Engineer: The target is an SRPBCC family protein from Corallococcus: MAEAYASQLIQAPADVVWDRVGGFDSLPRWHPGVVSSERVTRPDSGLLRRLTTRDGEVYLEARLAYDSNARSYAYEMVEGPLPVRDYVAKLRVTPVTATGQTFVEWHATFRLAPGHEGEAAALSQWIREEFFARGLRGLAHTFLPPPPRVPAPELEWRR

The starting antibody Fv, with heavy (HC) and light (LC) chains each numbered sequentially, is: VH: QVQLVQSGAEVKKPGASVKVSCKASGYNKFSNVIHWVRQAPGQGLEWMGYIDIRQGITKYAQNFQDRVTMTRDTSISTAYMELSRLRSDDTAVYYCARFESTFFFEEKSYWGQGTTVTVSS VL: DIVMSQSPSSLSASVGDRVTITCKSSQSLYSEAGQLYYLAWYQQKPGKSPKLLIYWADILESGVPDRFSGSGSGTDFTLTISSLQPEDFATYYCQQMDPSRTFGQGTKLEIK

The two are predicted to dock like this:
């Protein structure tokens, strides 16, 4: 069983952050790698989202759980380009009571598809960096003033 | 580093088909989307569509949807673009390209060397 | 498909001139996620593949001189070259940065 995890501290109250991320079709509004999210209905599956990424890849994901009081939801990957099976992920939004900031976590567990077992570490790193961390950093950016414009890209929000 | 290497120049007659290849290397192996862009002599860049080499998912520009087919061979990381029912105005340089967004909100573009296709009677 | 329209189709200018090229898209290119516009500018010289200059409307690609700048919002975008150099004579294209990477028709910048 492989896993990927990322977290991010957000400069906003938890209810405000949850309003931004808690909708299952919200990713295009806060995740810079996601261009669109389309609601899909299937027999026996409940609520699904079809994500199109900036690179043109497609993910179909089914919501497994939703808890607005705990500010969390879980989902599974039904279809996608990654060599995974039994992929389950959770997004959770937790207030930091001492500062009024918010701690957001994104965590997945999965097995590798047959023939890909040796790719676990590389795939875990790719999911963490290119999907989870990129998304959470983008989310944090939506609560900050736009950075000063510079001729050459660098700076903290790239990290 | 990302490299895109295309097949060589082609000369075709009207009504024929052409299949151009693009071998991709040096990219992240969990994301590999290849775009096709053509440029007729003295004309602008024209986006034709893309294919995801891993999934095989395609999207075609409306102007090409009835004549273009994009395929791939995952074992050699190669994308193919086939244009059928060629006309003389299909004479162009055909590029493959990769547009890559990084973790740090950067954009990069990588282009193949281009493949000249000449359609003449 | 999002239609990208450039103006002018061609432009004659001298070294040292300030030049401005405009681009309009058939729909807004704004992204809420990044508070960014999905708009790129490319430069192409004869016999060469296109070179990325600017992405997200106003971010310069690494190695691009700071005489190039991008601006705009919504559907209306501008590429500016503040003091034209001999190596800047080329054709310029805008491109929308959605998965469907359509281009404007191009603007040929020629030496006067």
């Amino acid at each position: 069983m492989a896993e990927a995890y990322a977290s991010q501290l957000i400069q906003a109250p938890a209810d405000v952050v949850w309003d931004r991320v808690g909708g299952f079709d919200s990713l295009p509004r806060w995740h810079p790698g996601v261009v669109s999210s389309e609601r899909v209905t299937r027999p026996d599956s409940g609520l699904l989202r079809r994500l199109t990424t900036r690179d043109g890849e497609v993910y179909l994901e089914a919501r497994l759980a939703y808890d607005s009081n705990a500010r969390s939801y879980a989902y599974e990957m039904v279809e996608g380009p990654l060599p995974v099976r039994d992929y389950v992920a959770k997004l959770r939004v937790t207030p930091v009571t001492a500062t009024g900031q918010t701690f957001v976590e994104w965590h997945a567990t999965f097995r590798l598809a047959p023939g890909h077992e040796g790719e676990a570490a590389a795939l875990s790193q790719w999911i963490r960096e290119e999907f989870f961390a990129r998304g959470l950093r983008g989310l944090a950016h939506t609560f900050l003033p736009p950075p000063p414009r510079v001729p050459a890209p660098e700076l903290e929000w790239r990290r | 580093q990302v490299q895109l290497v295309q097949s060589g120049a082609e000369v075709k007659k009207p009504g024929a088909s052409v299949k151009v290849s693009c071998k991709a290397s040096g990219y992240n192996k969990f994301s590999n989307v290849i775009h096709w862009v053509r440029q007729a002599p003295g004309q602008g860049l024209e986006w034709m569509g893309y294919i995801d080499i891993r999934q095989g998912i395609t999207k075609y520009a409306q102007n090409f949807q009835d004549r273009v087919t994009m395929t791939r061979d995952t074992s050699i990381s190669t994308a193919y673009m086939e244009l059928s029912r060629l006309r003389s105005d299909d004479t162009a340089v055909y590029y493959c390209a990769r547009f890559e967004s990084t973790f740090f909100f950067e954009e990069k573009s990588y282009w193949g060397q281009g493949t000249t296709v000449t359609v003449s009677s | 498909d999002i239609v990208m329209s450039q103006s002018p189709s061609s432009l004659s200018a001298s070294v040292g001139d300030r030049v401005t090229i405009t681009c309009k898209s058939s729909q807004s290119l704004y992204s809420e996620a990044g508070q960014l516009y999905y708009l790129a500018w490319y430069q192409q010289k004869p016999g060469k593949s296109p070179k990325l200059l600017i992405y997200w409307a106003d971010i310069l690609e690494s190695g691009v001189p700071d005489r190039f700048s991008g601006s705009g919002s919504g559907t209306d975008f501008t590429l500016t070259i503040s003091s034209l150099q001999p190596e800047d004579f080329a054709t310029y294209y805008c491109q929308q940065m959605d998965p469907s990477r359509t281009f404007g028709q191009g603007t040929k910048l020629e030496i006067k």

Analyst: All structures and binding effects here are computed, and would need confirming by experiment.

Engineer: What does HC F30D + LC D58M do?

Analyst: The modelled interface deteriorates sharply. In the parent, HC F30 in CDR-H1 rests against target P83, A122, L123 and W126, while LC D58 in CDR-L2 forms a salt bridge with target R149. The variant has no reliable pose. Burying a charge in a hydrophobic patch and removing an ion pair could both hurt, but their effects cannot be separated.

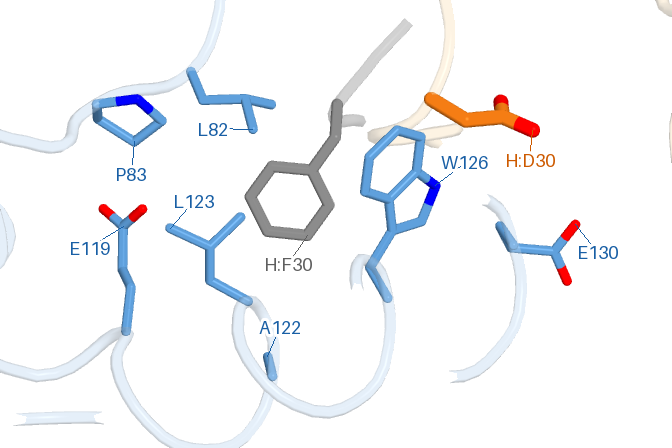
HC F30D near target P83, L123 and W126, with the old side chain gray, the new one orange and target residues blue. Here and below, any dashes link polar atoms that lie close in one sampled model; the description keeps to bonds found in a majority of the models.

Engineer: What about HC F104L + LC L60F?

Analyst: The modelled interface is essentially unchanged, so the parent stays. Neither original residue holds a steady contact in this pose. The new leucine in CDR-H3 only grazes target R137, and LC F60 stays out of steady contact.

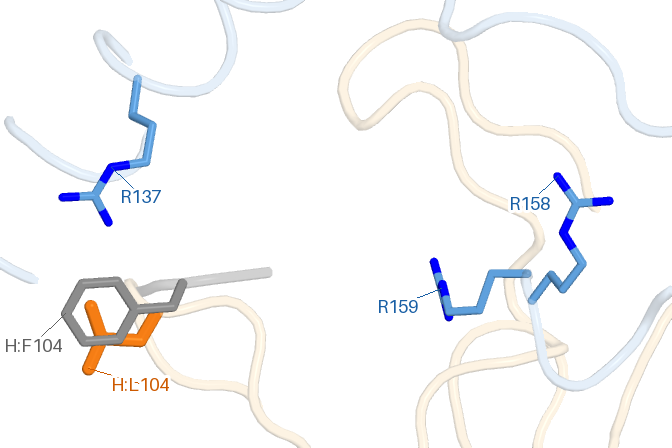
HC F104L with target R137, R158 and R159.

Engineer: And the neighbouring substitution, HC F103S?

Analyst: Again the modelled interface holds level, and the parent is kept. The ring's packing against target E129, A133 and R134 gives way to a backbone hydrogen bond with target R137. An aromatic side chain appears dispensable here.

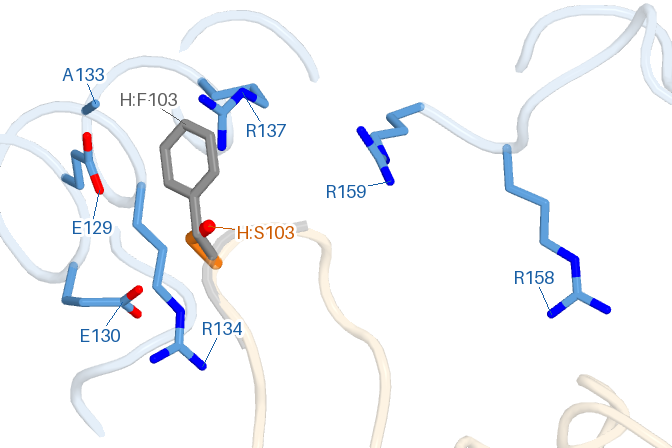
HC F103S with target E129, A133, R134 and R137.

Engineer: How does HC R54N fare in CDR-H2?

Analyst: It improves the modelled interface and becomes the parent. Arginine lies against target P81 and hydrogen-bonds to its backbone, whereas asparagine only brushes target E57 and P81. The pose shifts: HC N28 leaves target W126, but HC Q55 reaches target G80, HC F103 meets target P32, and the HC S101 backbone bonds to target R134. The shorter side chain may help by letting other residues settle.

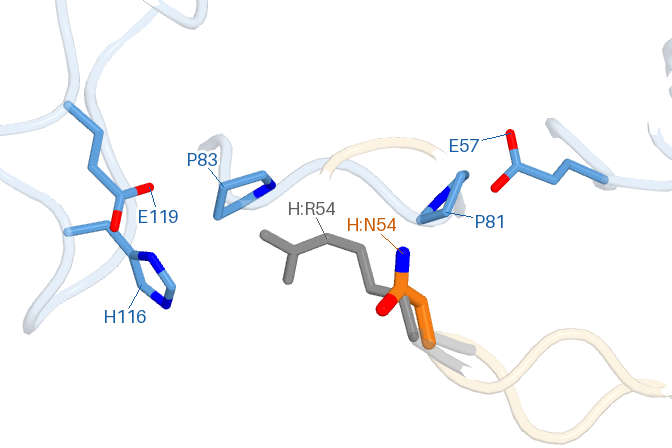
HC R54N with target E57 and P81.

Engineer: On that parent, what comes of HC Y50R + HC F104Y?

Analyst: A large deterioration of the modelled interface. HC Y50 packs against target G56, which arginine scarcely reaches. HC F104 now lies against target R134 and R137, but tyrosine keeps only a glancing contact with target R159. The HC S101 backbone bond also goes. Both sites lose packing, so either could be responsible.

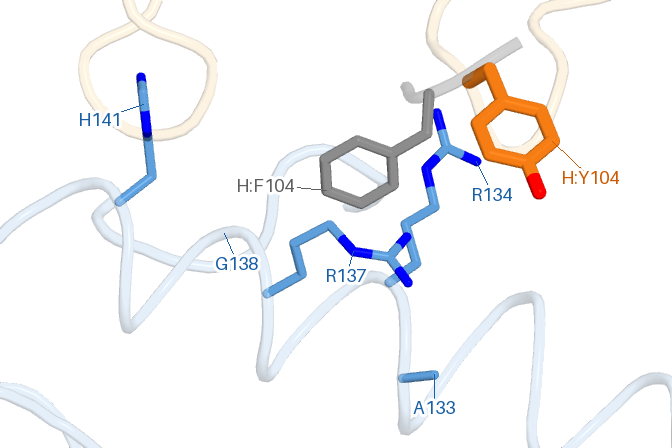
HC F104Y with target R134, R137 and H141.

Engineer: What happens with HC F103K + LC G34A?

Analyst: The modelled interface improves, and both substitutions carry forward. HC 103 trades packing against target P32, R134, G138 and H141 for backbone hydrogen bonds to target E130 and R134. In CDR-L1, LC 34 goes from skimming target P32 to a backbone bond with target H141. HC S101 also engages target R54. Since both new residues bond through their backbones, the gain may reflect loop placement, though neither can be credited alone.

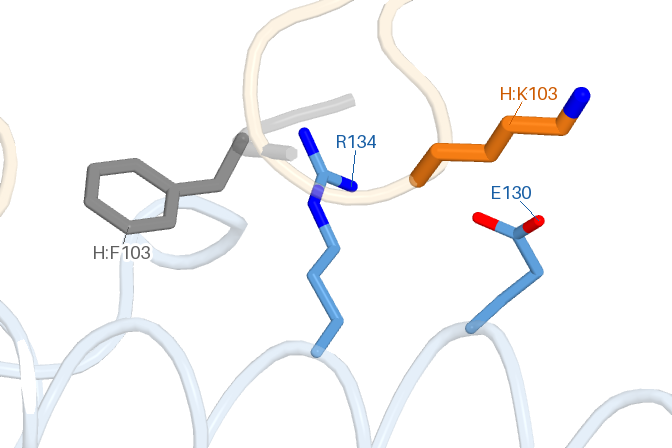
HC F103K with target E130 and R134, the old binder overlaid on the new pose.

Engineer: What does HC Q55I change?

Analyst: Here the modelled interface deteriorates. Glutamine hydrogen-bonds to the backbone of target V58 and packs against target G80 and P81. Isoleucine retains only the last of these contacts, which suggests that the amide's reach and bonding matter more than added hydrophobicity.

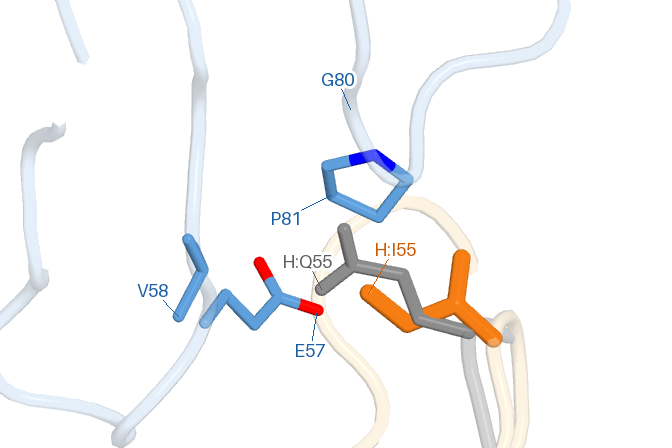
HC Q55I with target V58, G80 and P81.

Engineer: And HC N54E + LC Y38H?

Analyst: That pair also makes the modelled interface deteriorate. LC H38 keeps tyrosine's packing against target R54 and even adds a hydrogen bond. HC E54 still grazes target P81 but loses the faint contact with target E57. Placing a negative charge near that glutamate may be the cost, but the contacts do not settle it.

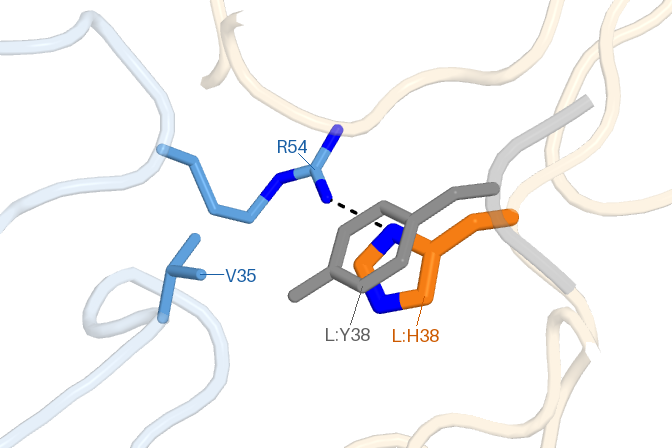
LC Y38H with target V35 and R54.

Engineer: How about HC V33S in CDR-H1?

Analyst: It leaves the modelled interface about where it was, so valine stays. Valine packs against target D55 and E57, while serine concentrates on target D55, with packing and hydrogen bonds. The polar gains may simply offset the lost packing.

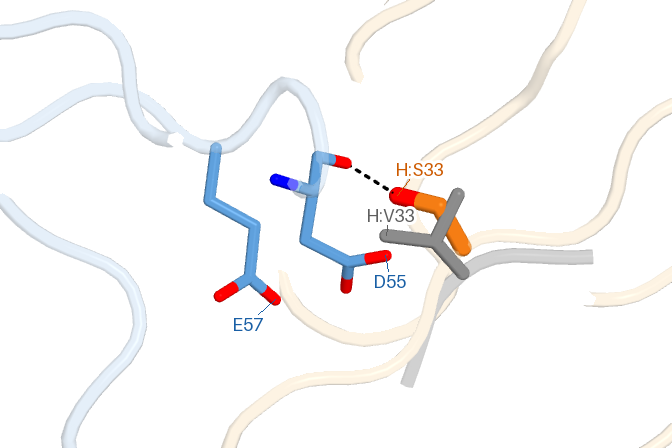
HC V33S with target D55 and E57.

Engineer: What follows from HC F104H + LC Y37E?

Analyst: The modelled interface deteriorates. In this parent, HC F104 nestles among target P32, R137, G138 and H141. Histidine leaves that site and just brushes target L155, the pose moves, and HC S101 loses bonds to target R54 and R134. LC 37 has no steady contact before or after, making the lost phenyl ring the likelier cause.

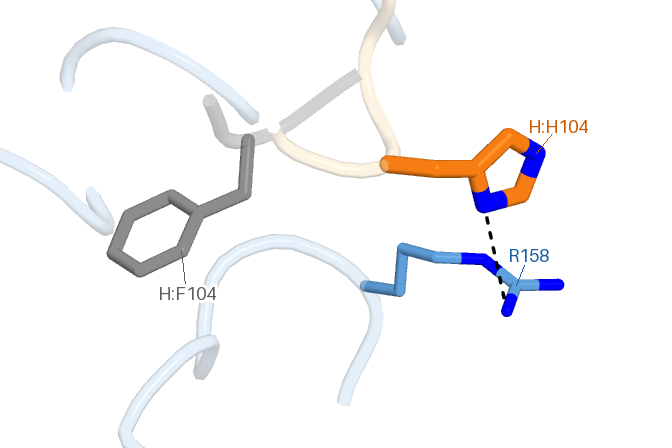
HC F104H with target R158, the old binder overlaid on the new pose.

Engineer: What is the effect of HC S101E?

Analyst: A deterioration in the modelled interface. Serine hydrogen-bonds to both target R54 and R134. Glutamate makes a salt bridge with the latter, but the pose shifts, and HC T102 and HC K103 lose their hydrogen bonds. One ion pair apparently cannot replace the network that the small residue permits.

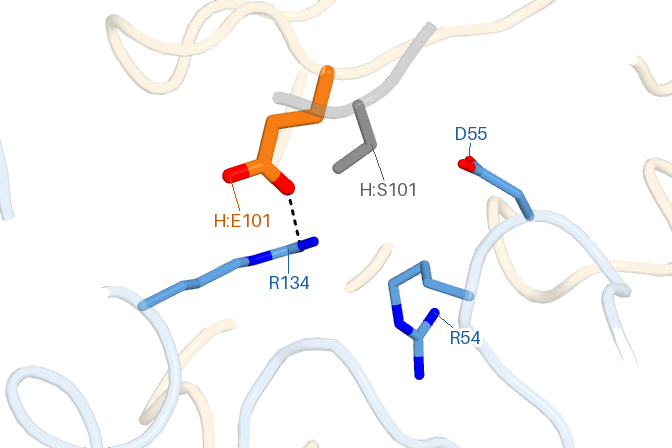
HC S101E with target R54, D55 and R134.

Engineer: And LC P99W in CDR-L3?

Analyst: With tryptophan, the modelled interface deteriorates. Proline fits against target V35, R54 and G56, whereas the larger ring contacts target V35 and T52. Hydrogen bonds appear elsewhere, from HC Y50 and LC R101 to the target backbone, but seem not to repay the loss of that compact fit.

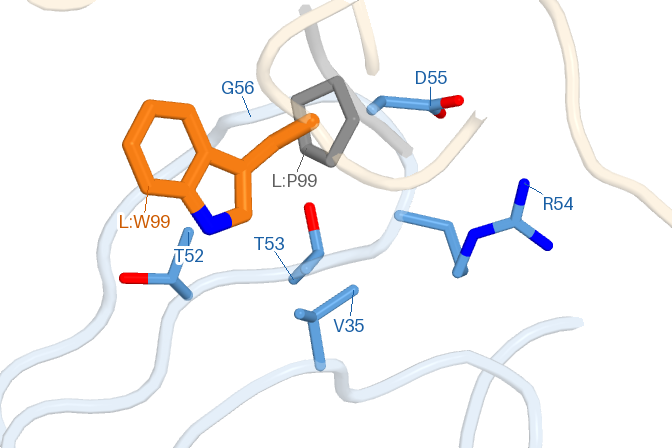
LC P99W with target V35, T52, R54 and G56.

Engineer: How does HC E100R + HC F104H compare?

Analyst: Relative to the parent, the modelled interface deteriorates. HC 100 loses its slight contact with target D55, and histidine rests against target E130, away from the phenylalanine's site. As the pose shifts, HC S31 and HC V33 lose contacts with target D55. Both variants with this histidine fare poorly, although neither isolates it.

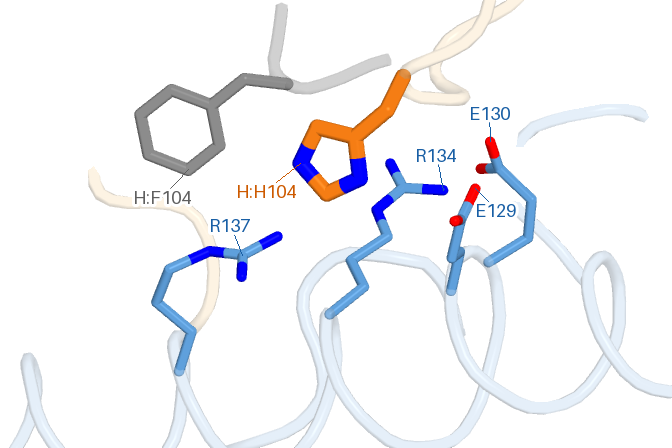
HC F104H with target E130, R134 and R137, the old binder overlaid on the new pose.

Engineer: What about LC A34K + LC Y37R?

Analyst: The modelled interface deteriorates severely. Alanine's backbone bond to target H141 is replaced by lysine packing along target P28 to H31 and bonding to the backbones of target P28, H31 and V34. LC 37 still has no steady partner. The pose shifts, and HC Q55 and HC S101 lose contacts, so the local gains may come at the expense of the wider fit.

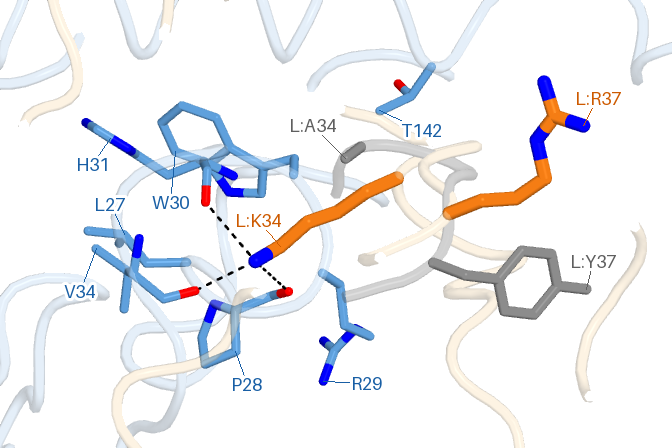
LC A34K + LC Y37R with target P28, R29, W30, H31 and V34.

Engineer: Returning to CDR-H1, what does HC V33H do?

Analyst: It causes the modelled interface to deteriorate. Histidine keeps valine's packing against target D55 but not target E57. Serine loses that same contact without penalty, so histidine's bulk, or its lack of compensating hydrogen bonds, is a more plausible reason.

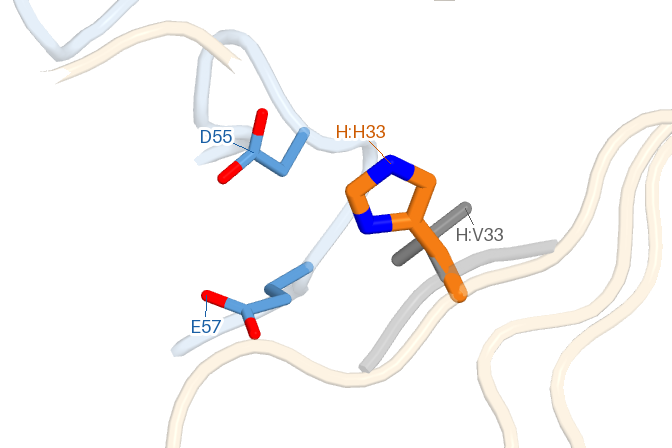
HC V33H with target D55 and E57.

Engineer: And HC N28D + LC Y38F?

Analyst: There is no appreciable change in the modelled interface, and the parent stands. HC D28 keeps the packing against target W126 and adds a hydrogen bond. LC F38 lies against target R54 as tyrosine does, suggesting that the hydroxyl contributes little.

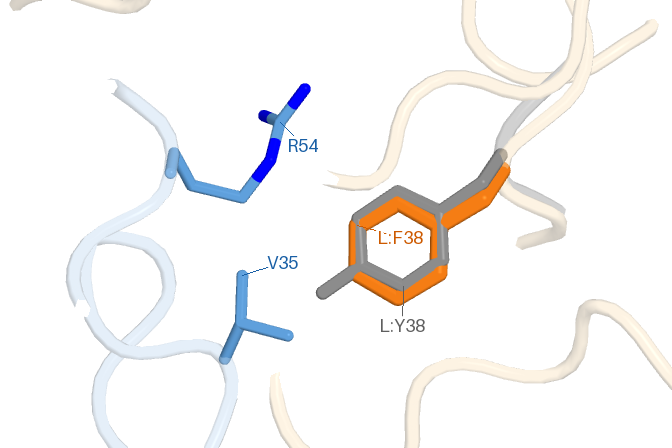
LC Y38F with target V35 and R54.

Engineer: What results from HC D52S + HC F105L?

Analyst: The modelled interface improves, making this variant the parent. HC D52 holds a negative charge close to target E57, and serine replaces that pairing with a hydrogen bond while keeping the packing. HC 105 goes from resting against target H141 to grazing target P32, and LC Q35 gains a hydrogen bond to target H141. Relief of repulsion is a plausible explanation, though the leucine may contribute.

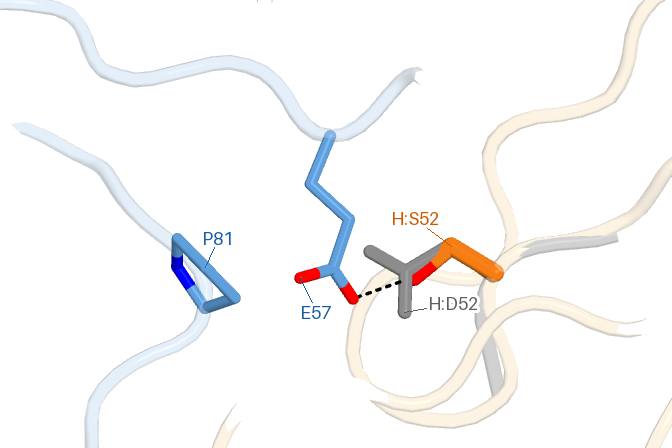
HC D52S with target E57 and P81.

Engineer: Which design ranks highest overall?

Analyst: That variant, carrying HC D52S + HC R54N + HC F103K + HC F105L + LC G34A. Its modelled interface improves greatly on the start and is predicted with confidence. Its sequence is: VH: QVQLVQSGAEVKKPGASVKVSCKASGYNKFSNVIHWVRQAPGQGLEWMGYISINQGITKYAQNFQDRVTMTRDTSISTAYMELSRLRSDDTAVYYCARFESTKFLEEKSYWGQGTTVTVSS VL: DIVMSQSPSSLSASVGDRVTITCKSSQSLYSEAAQLYYLAWYQQKPGKSPKLLIYWADILESGVPDRFSGSGSGTDFTLTISSLQPEDFATYYCQQMDPSRTFGQGTKLEIK

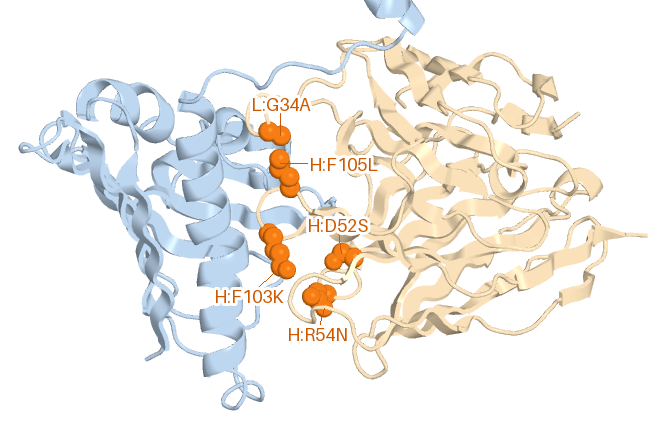
The whole final complex, with the target pale blue, the binder pale orange and side chains that differ from the start as orange spheres.

Engineer: So what does this target want from a binder?

Analyst: The predictions favor phenylalanine at two sites: HC 30 against target P83, A122, L123 and W126, and HC 104 against target P32, R137, G138 and H141. The evidence for both comes from paired substitutions, and HC 104 appears to matter only once the pose brings it into contact.

Along target D55 to V58, they favor modest, uncharged side chains: valine or serine at HC 33, serine at HC 52 and asparagine at HC 54, supported by HC Y50 packing and the HC Q55 hydrogen bond. In CDR-H3, a small serine at HC 101, with HC T102 and the HC K103 backbone, bonds to target R54, E130 and R134. Target R54 also takes a salt bridge from HC E107, an aromatic ring at LC 38 and compact proline at LC 99. Alanines at LC 33 and LC 34 offer backbone bonds to target R29 and H141, and acidic LC D58 pairs with target R149.

The predictions argue against acidic residues near target E57, charge in the hydrophobic patch at HC 30, more polar rings at HC 104, and larger side chains at HC 33, HC 101, LC 99 and probably LC 34. They favor preserving the overall fit over adding a contact that displaces its neighbours.